# Reshaping a minibinder against a Mycena kinase

Our target is a TKL/TKL-ccin protein kinase from Mycena, or possibly one domain of it: MVRMPDDLNQAEDFIKKFRREVHVWSPLKHKNILPLIGVCEDLTPLPVLISPFYEFGHIETYLRKHPEINRQELVLGVASGLEFLHANDIVHGDLKPQNVLVDKQGTARICDFGISKILNRSGFTTCTVGTAPYMAPELLFVIDGMAVDELPSTTKSSDVYSFGLVALEILTSLPSKGRPSKAIVTATMLAKLRPKRMDYDVRTVKSETWSVLDQCWTFEPQQRPAISQVLRKLDSSF

We start from this 81-residue minibinder: MKKWKISLLSIEIDPSGDDDGPFVLLIFYVRITNDDGESEDLEVEVFVPKSFVPALLSEWSDSELEQLLKKIEEVLKERLS

The two are predicted to dock like this:
């Protein structure tokens, strides 16, 4: 017999958030989005989410096992999925290679949108060492005198920054570098932590493609392009 | 309407999940097969209160597992038929 948590307030808060995010995810149908097949919101026995299992796994594992595949199609798939989310006013908030699956047809599908917010809002911090290499710089909460209660939220622009890092990793198989502790990071240091052109081979990433990704990493969030612009420019650059 | 049979492939506990939250994530990998020989593999994410994890790890009874699998089947029937 499954027992409810001892703290009923935490369980009720979790269930409210769970239902809200399920209602966001369940109507989403797109070739580059992991579909929600079924859900149970009944606390007896437990909350349940059902989705397809893709044997190829997340994109990082897939690329290791299949180095000869068309990486450009995967990048365009991720961009198209993110464009769909943004067109529906959904911010992913945690885009990283582990949240991109590859389906049976070799198509990229974004996953884990909404669920991370449910789990994180149950009293967790939003950032840990080694889990933040894809975060936009404005999401690191210690920037020259910033108070804890002034911490920024994820946005469509922060998704675009993360997309640029994910796209670069898909194209190159070179993982994003670790980021320093948020406690000691300044705006100047954050501006320098983005990918540098000199570290990448022009044969692997063309100058035209790099120019598009470079715009995704613009330091000022409001100056980053919309994902729809990124998608069109990437498609043209390939 | 097609009749689907559910086979359990494996179970995982997500160790990277919510160390500070009230729930942990159990992931069931299942295969569903119909009378036409079609099959699909599914990922079933079950959110379990942390207070239940020691009991689950030490003794997951056949009855408790069977009840969970029946619930999964009910959810699938609503969505796949």
């Amino acid at each position: 017999m499954v027992r409810m948590p001892d703290d009923l307030n935490q369980a009720e808060d979790f269930i409210k958030k769970f239902r809200r995010e399920v209602h966001v995810w369940s109507p989403l149908k797109h070739k580059n989005i992991l579909p929600l097949i079924g859900v149970c919101e009944d606390l007896t026995p437990l909350p349940v989410l059902i989705s397809p299992f893709y044997e190829f796994g997340h994109i990082e594992t897939y690329l290791r096992k299949h180095p000869e595949i068309n990486r450009q199609e995967l990048v365009l798939g991720v961009a198209s999925g993110l464009e769909f989310l943004h067109a529906n006013d959904i911010v992913h908030g945690d885009l990283k290679p582990q949240n991109v699956l590859v389906d049976k047809q070799g198509t990229a599908r974004i996953c884990d949108f909404g669920i991370s917010k449910i789990l994180n809002r149950s009293g967790f911090t939003t950032c840990t060492v080694g889990t933040a290499p894809y975060m936009a710089p404005e999401l690191l909460f210690v920037i020259d005198g910033m108070a804890v209660d002034e911490l920024p939220s994820t946005t469509k622009s922060s998704d675009v920054y993360s997309f640029g890092l994910v796209a670069l990793e898909i194209l190159t198989s070179l993982p994003s570098k670790g980021r320093p502790s948020k406690a000691i990071v300044t705006a100047t240091m954050l501006a320098k932590l983005r990918p540098k052109r000199m570290d990448y081979d022009v044969r692997t990433v063309k100058s035209e493609t790099w120019s598009v990704l470079d715009q995704c990493w613009t330091f000022e969030p409001q100056q980053r392009p919309a994902i729809s612009q990124v998608l069109r420019k990437l498609d043209s650059s390939f | 309407m097609k009749k689907w049979k559910i086979s359990l492939l494996s179970i995982e506990i997500d160790p990277s999940g919510d160390d500070d939250g009230p729930f942990v994530l159990l992931i069931f990998y299942v295969r569903i097969t119909n009378d036409d020989g079609e099959s699909e593999d599914l990922e079933v994410e079950v959110f379990v209160p942390k207070s239940f994890v020691p009991a689950l790890l030490s003794e997951w009874s056949d009855s408790e597992l069977e009840q969970l699998l029946k619930k999964i089947e009910e959810v699938l029937k609503e969505r796949l038929s």

At the site, the binder's third strand pairs with the target's strand around Leu49 to Ser51. Binder Phe23 and Phe47 meet the target helix bearing Phe14 and Phe18, while the binder's helix lies against target Ile37, Cys40 and Ile50.

Every structure and binding effect here comes from computation, with nothing measured. We compare each mutant with the parent sequence, meaning the best design so far.

## 1. D19A/P22M

After D19A/P22M, the binder is predicted to bind as before. Both mutations sit in a binder loop. Position 19 has no lasting target contact either way, while Met22 keeps proline's contact with target Gln10 and adds Pro5, to no evident benefit. We keep the parent sequence.

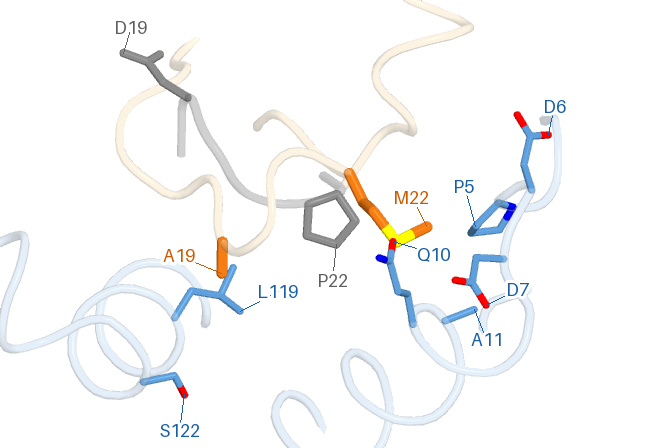
D19A/P22M near target Pro5 and Gln10, with old side chains gray, new ones orange and target residues blue. Dashes in these pictures mark polar contacts in a single prediction; only those that persist from model to model count as bonds in the text.

## 2. P22R/F47D

P22R/F47D is expected to make a far looser binder, with no reliable bound structure. In the parent, binder Phe47 nestles among target Phe14, Phe18, Pro47, Leu49 and Ile115. Burying a charged aspartate there is probably costly, though the loop's new Arg22 may share the blame.

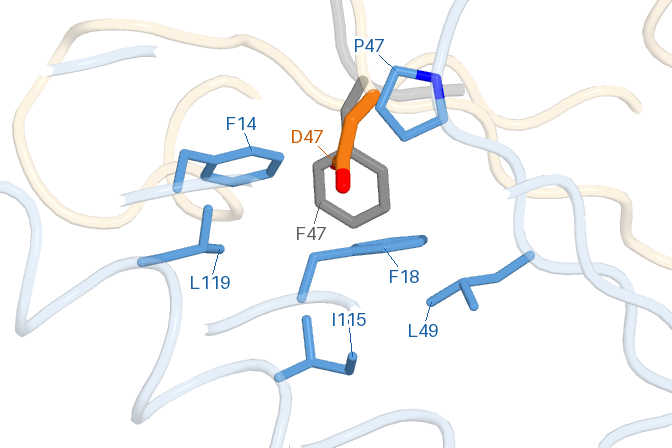
F47D overlaid on the parent's pose, among target Phe14, Phe18 and Leu49.

## 3. V44K/K71L

With V44K/K71L, much of the predicted affinity is lost. Binder Val44 rests on target Ile50, whereas Lys71, on the helix, only grazes target Pro45. The mutant cannot be placed with confidence. Trading a strand-friendly, nonpolar valine for a charge is the likelier cause, but we cannot separate the mutations.

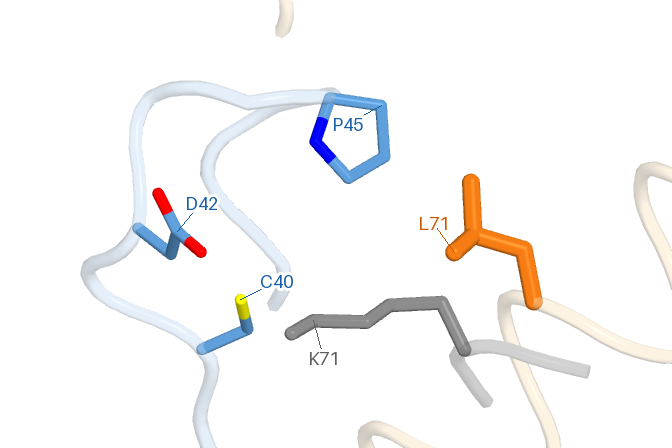
K71L overlaid on the parent's pose, near target Cys40, Asp42 and Pro45.

## 4. F23Q

When we model F23Q, the complex is destabilized, and its geometry becomes uncertain. Phe23, on the binder's second strand, lies against target Pro5 and Phe14. Polar, flexible glutamine presumably cannot replace the ring's broad hydrophobic face.

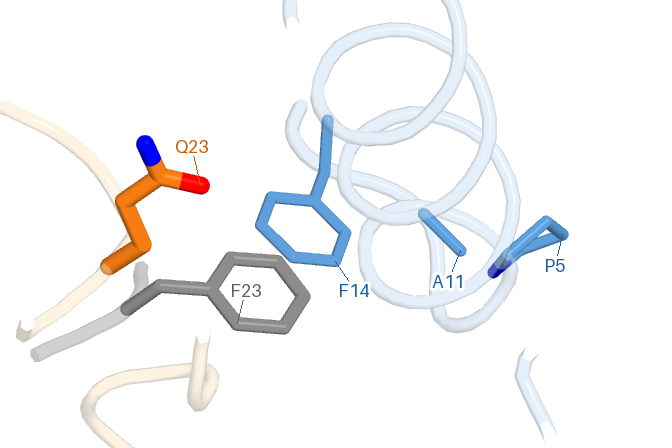
F23Q beside target Pro5, Ala11 and Phe14.

## 5. D20E/F52W

When D20E/F52W enters the parent sequence, predicted binding is essentially unchanged. Binder position 20 swaps a glancing contact with target Phe124 for one with Ser122, and Trp52 gives up phenylalanine's contact with target Val2. Both loop positions seem peripheral, and we keep neither mutation.

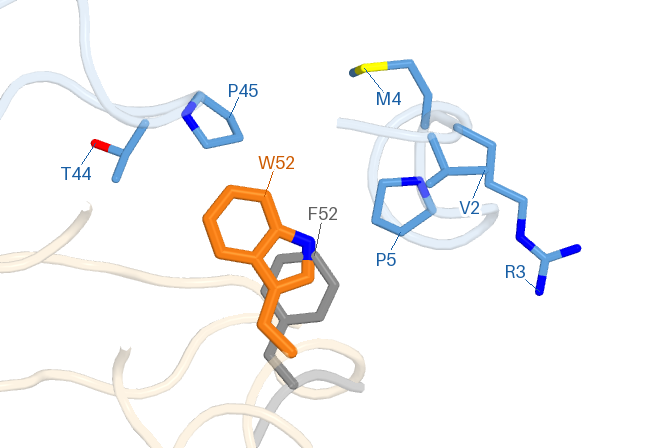
F52W near target Val2 and Pro5.

## 6. E43K

The E43K mutant is predicted to be a stronger binder. This strand position keeps its backbone hydrogen bond to target Ser51 but stops resting on Phe53, and binder Arg79 loses target Gly38. The contacts don't explain the gain, although reversing the charge may suit the wider electrostatic surroundings. This mutant becomes the parent sequence.

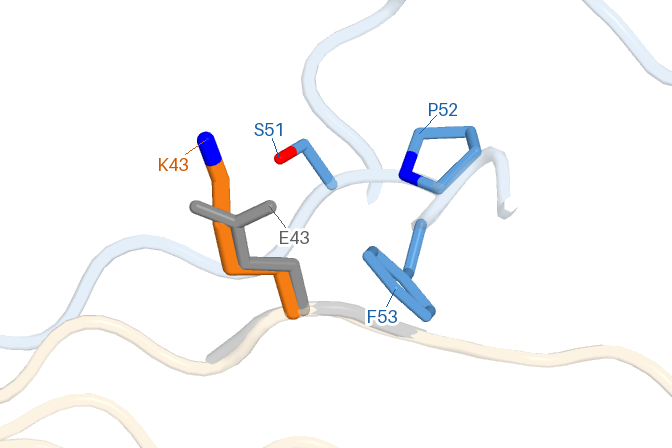
E43K alongside target Ser51, Pro52 and Phe53.

## 7. L42Y/E45R

After L42Y/E45R, the binder is predicted to bind more loosely. Binder Leu42 touches target Ile50, and tyrosine adds Ile37 and Pro52. Arg45 retains the backbone bond to target Leu49, gaining a hydrogen bond to Ser51 and a salt bridge with Asp112.

However, binder Phe23, Lys71 and Val75 lose target Leu43, Pro45 and Val39, respectively, though Lys71 picks up Leu43. Perhaps the new polar contacts fail to repay the cost of shedding water and shifting the fit.

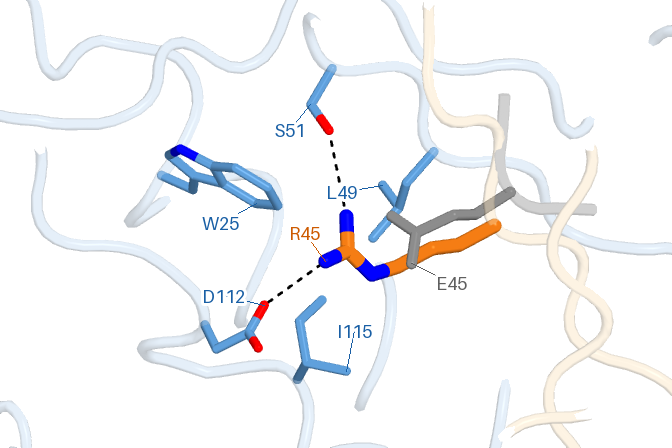
E45R near target Leu49, Ser51 and Asp112.

## 8. D41L/E45P

D41L/E45P is expected to make a much looser binder, and no dependable pose emerges. In the parent, binder Asp41 and Glu45 form backbone hydrogen bonds with target Phe53 and Leu49. Proline lacks an amide hydrogen and fits poorly within a strand, so we suspect it breaks the pairing, though this mutant cannot isolate it.

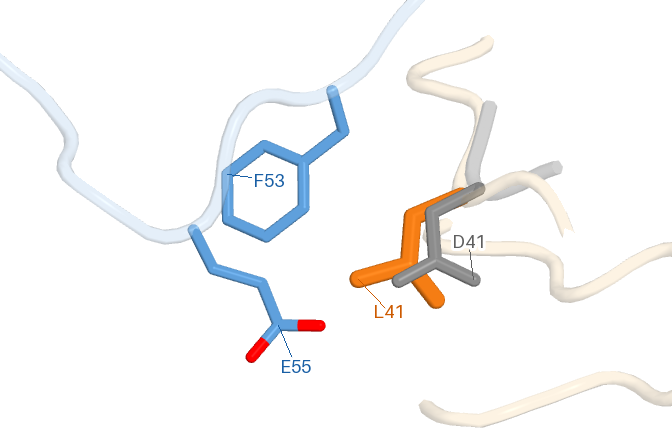
D41L beside target Phe53 and Glu55.

## 9. D20S

With D20S, predicted affinity is neither gained nor lost. Binder Asp20 skims target Asn120, and serine skims both Leu119 and Asn120. The charge on this loop position appears to matter little, so the parent stands.

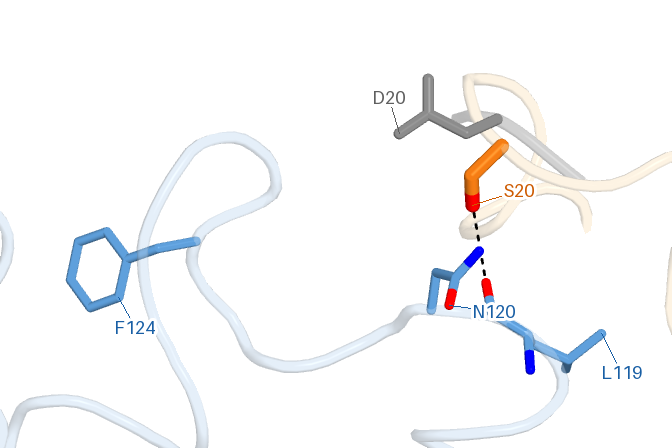
D20S near target Leu119 and Asn120.

## 10. D19E/L42N

Modeling D19E/L42N gives a destabilized complex. Binder position 19 loses faint contacts with target Asn120 and Arg121. Where Leu42 sits firmly on target Ile50, asparagine only brushes it and its neighbors, and binder Val75 loses target Val39. Since position 19 has looked peripheral, the polar residue at 42 is the likelier cause.

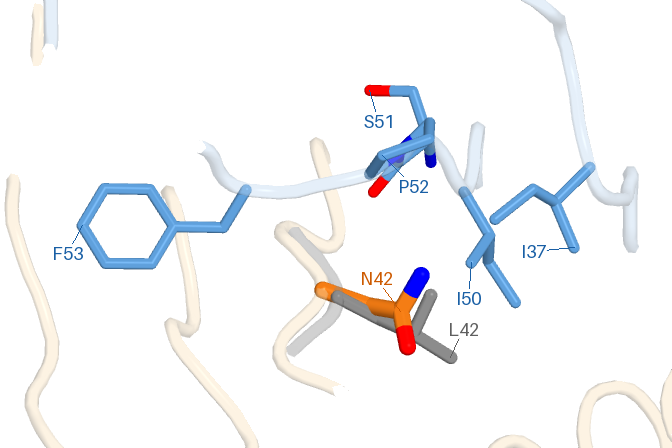
L42N near target Ile37, Ile50 and Pro52.

## 11. L42Y

When L42Y is introduced alone, predicted binding stays about level. The ring spreads from target Ile50 onto Ile37, Ser51 and Pro52. Possibly offsetting this, binder Val46 loses target Leu46, and binder Phe47 loses its backbone bond to target Pro47. We keep the parent, and infer that Arg45 drove the loss in mutant 7, at least alongside tyrosine.

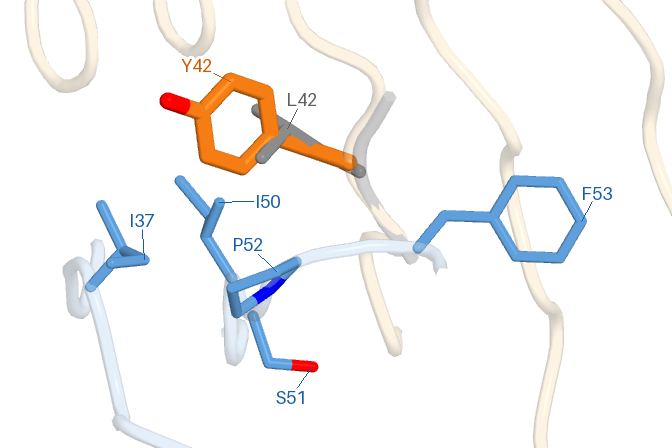
L42Y against target Ile37, Ile50, Ser51 and Pro52.

## 12. R79M

The R79M mutant is expected to be an equally effective binder. Near the end of the binder's helix, methionine keeps arginine's contact with target Ile37 and adds Gly38, while binder Val75 loses target Val39. The positive charge seems dispensable, but the parent stays.

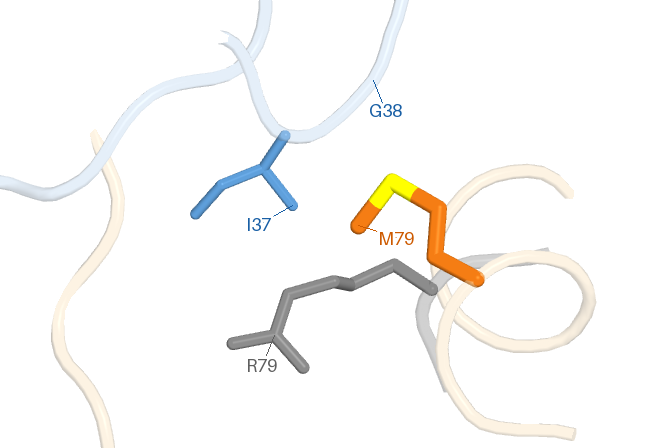
R79M next to target Ile37 and Gly38.

## 13. D41L/L42Y

After D41L/L42Y, the binder is predicted to bind tighter. Binder Leu41 preserves the backbone bond and packing with target Phe53 and also reaches Glu55, while Tyr42 covers target Ile37, Ile50 and Pro52. Elsewhere, binder Phe47 trades target Phe14 for Leu46, and binder Leu68 meets target Leu43.

Tyrosine alone made little difference, so leucine appears to tip the balance, by itself or with tyrosine's help. It plausibly suits an aromatic and an acidic neighbor better than aspartate does, which also points to proline as the trouble in mutant 8. We carry both mutations forward.

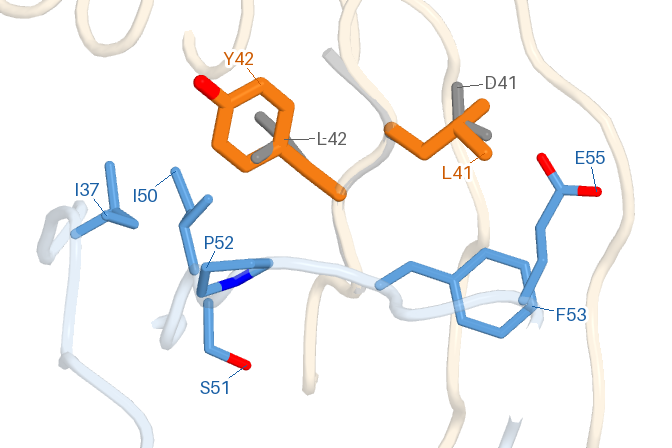
D41L/L42Y along target Ile37, Ile50, Pro52, Phe53 and Glu55.

## 14. F23Y

F23Y is expected to make the binder neither tighter nor looser. Tyrosine keeps target Phe14 and Leu46 but loses Ala11, and binder Ile72 slips off target Ile50. Set beside the glutamine result, this suggests that the ring matters and the hydroxyl adds little. We retain Phe23.

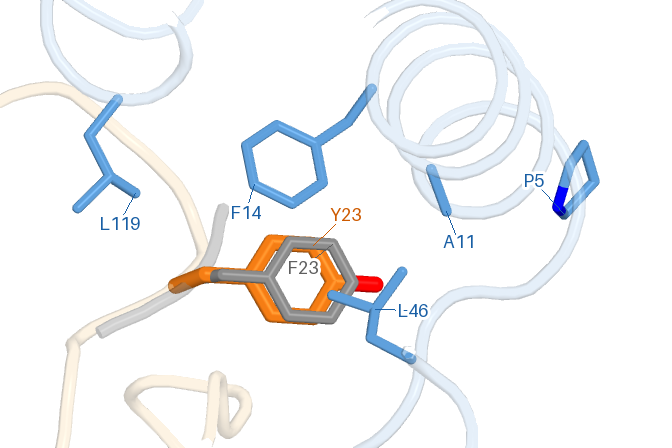
F23Y near target Ala11, Phe14 and Leu46.

## 15. R79H

With R79H, predicted affinity is gained. In this parent, binder Arg79 lies against target Ile37 and hydrogen-bonds to its backbone, but sits close to the positively charged target Lys29. Histidine keeps the packing while dropping both the bond and the like-charge pairing, and binder Leu76 now reaches target Ile50.

Reduced repulsion may help, but uncharged methionine brought no gain in an earlier parent, so the compact ring or the changed background probably matters too. This is our new parent sequence.

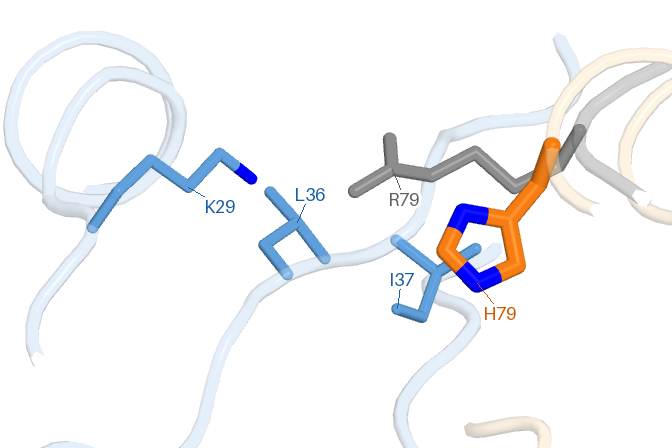
R79H beside target Lys29 and Ile37.

## 16. D18Y

When we model D18Y, the complex's stability is about the same. Both side chains touch target Leu119 from the binder's loop, but tyrosine forfeits aspartate's hydrogen bond to target Ser122. Its larger surface may compensate, and we keep Asp18.

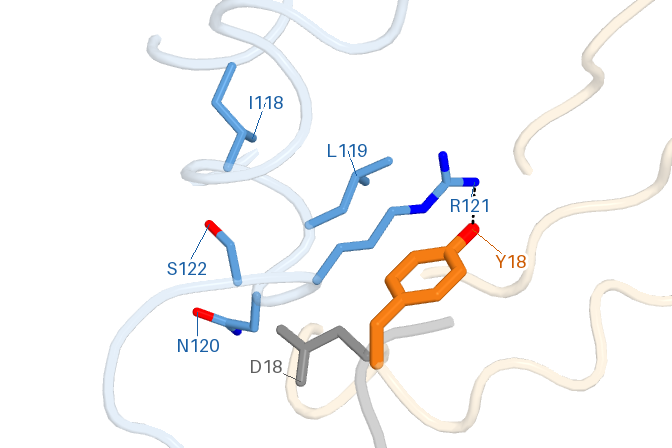
D18Y near target Leu119 and Ser122.

## What this target wants

The best design carries D41L/L42Y/E43K/R79H. It has a confidently modeled interface and is predicted to bind far better than the starting design.

Here is its sequence: MKKWKISLLSIEIDPSGDDDGPFVLLIFYVRITNDDGESELYKVEVFVPKSFVPALLSEWSDSELEQLLKKIEEVLKEHLS

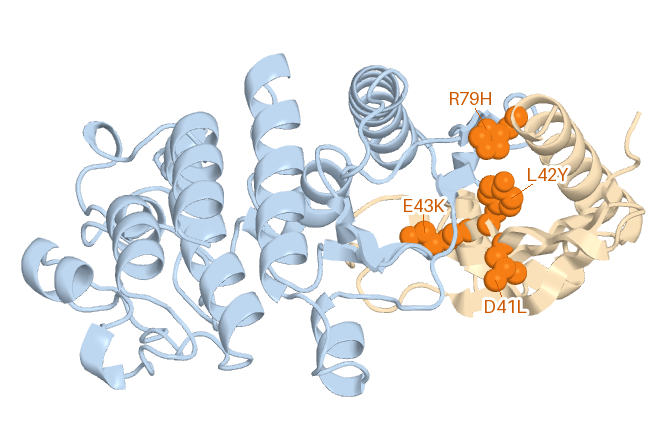
The final complex, with the target pale blue, the binder pale orange and the mutated side chains as orange spheres.

The predictions favor an unbroken binder strand, with positions 41, 43 and 45 bonding to the backbone of target Phe53, Ser51 and Leu49. Along it, they prefer leucine at 41 together with tyrosine at 42, and lysine over glutamate at 43.

They also favor nonpolar cover for target Ile50, supplied by binder Tyr42, Val44, Ile72, Val75 and Leu76, and aromatic rings at binder positions 23 and 47, facing target Phe14 and Phe18. Near target Ile37 and Lys29, histidine is the preferred choice tried at binder position 79. Mutations at loop positions 18 to 20 offer no predicted gain.

The models argue against glutamine at binder position 23. On the less direct evidence of double mutants, they also discourage asparagine at 42, charges at 44 and 47, and proline or arginine at 45.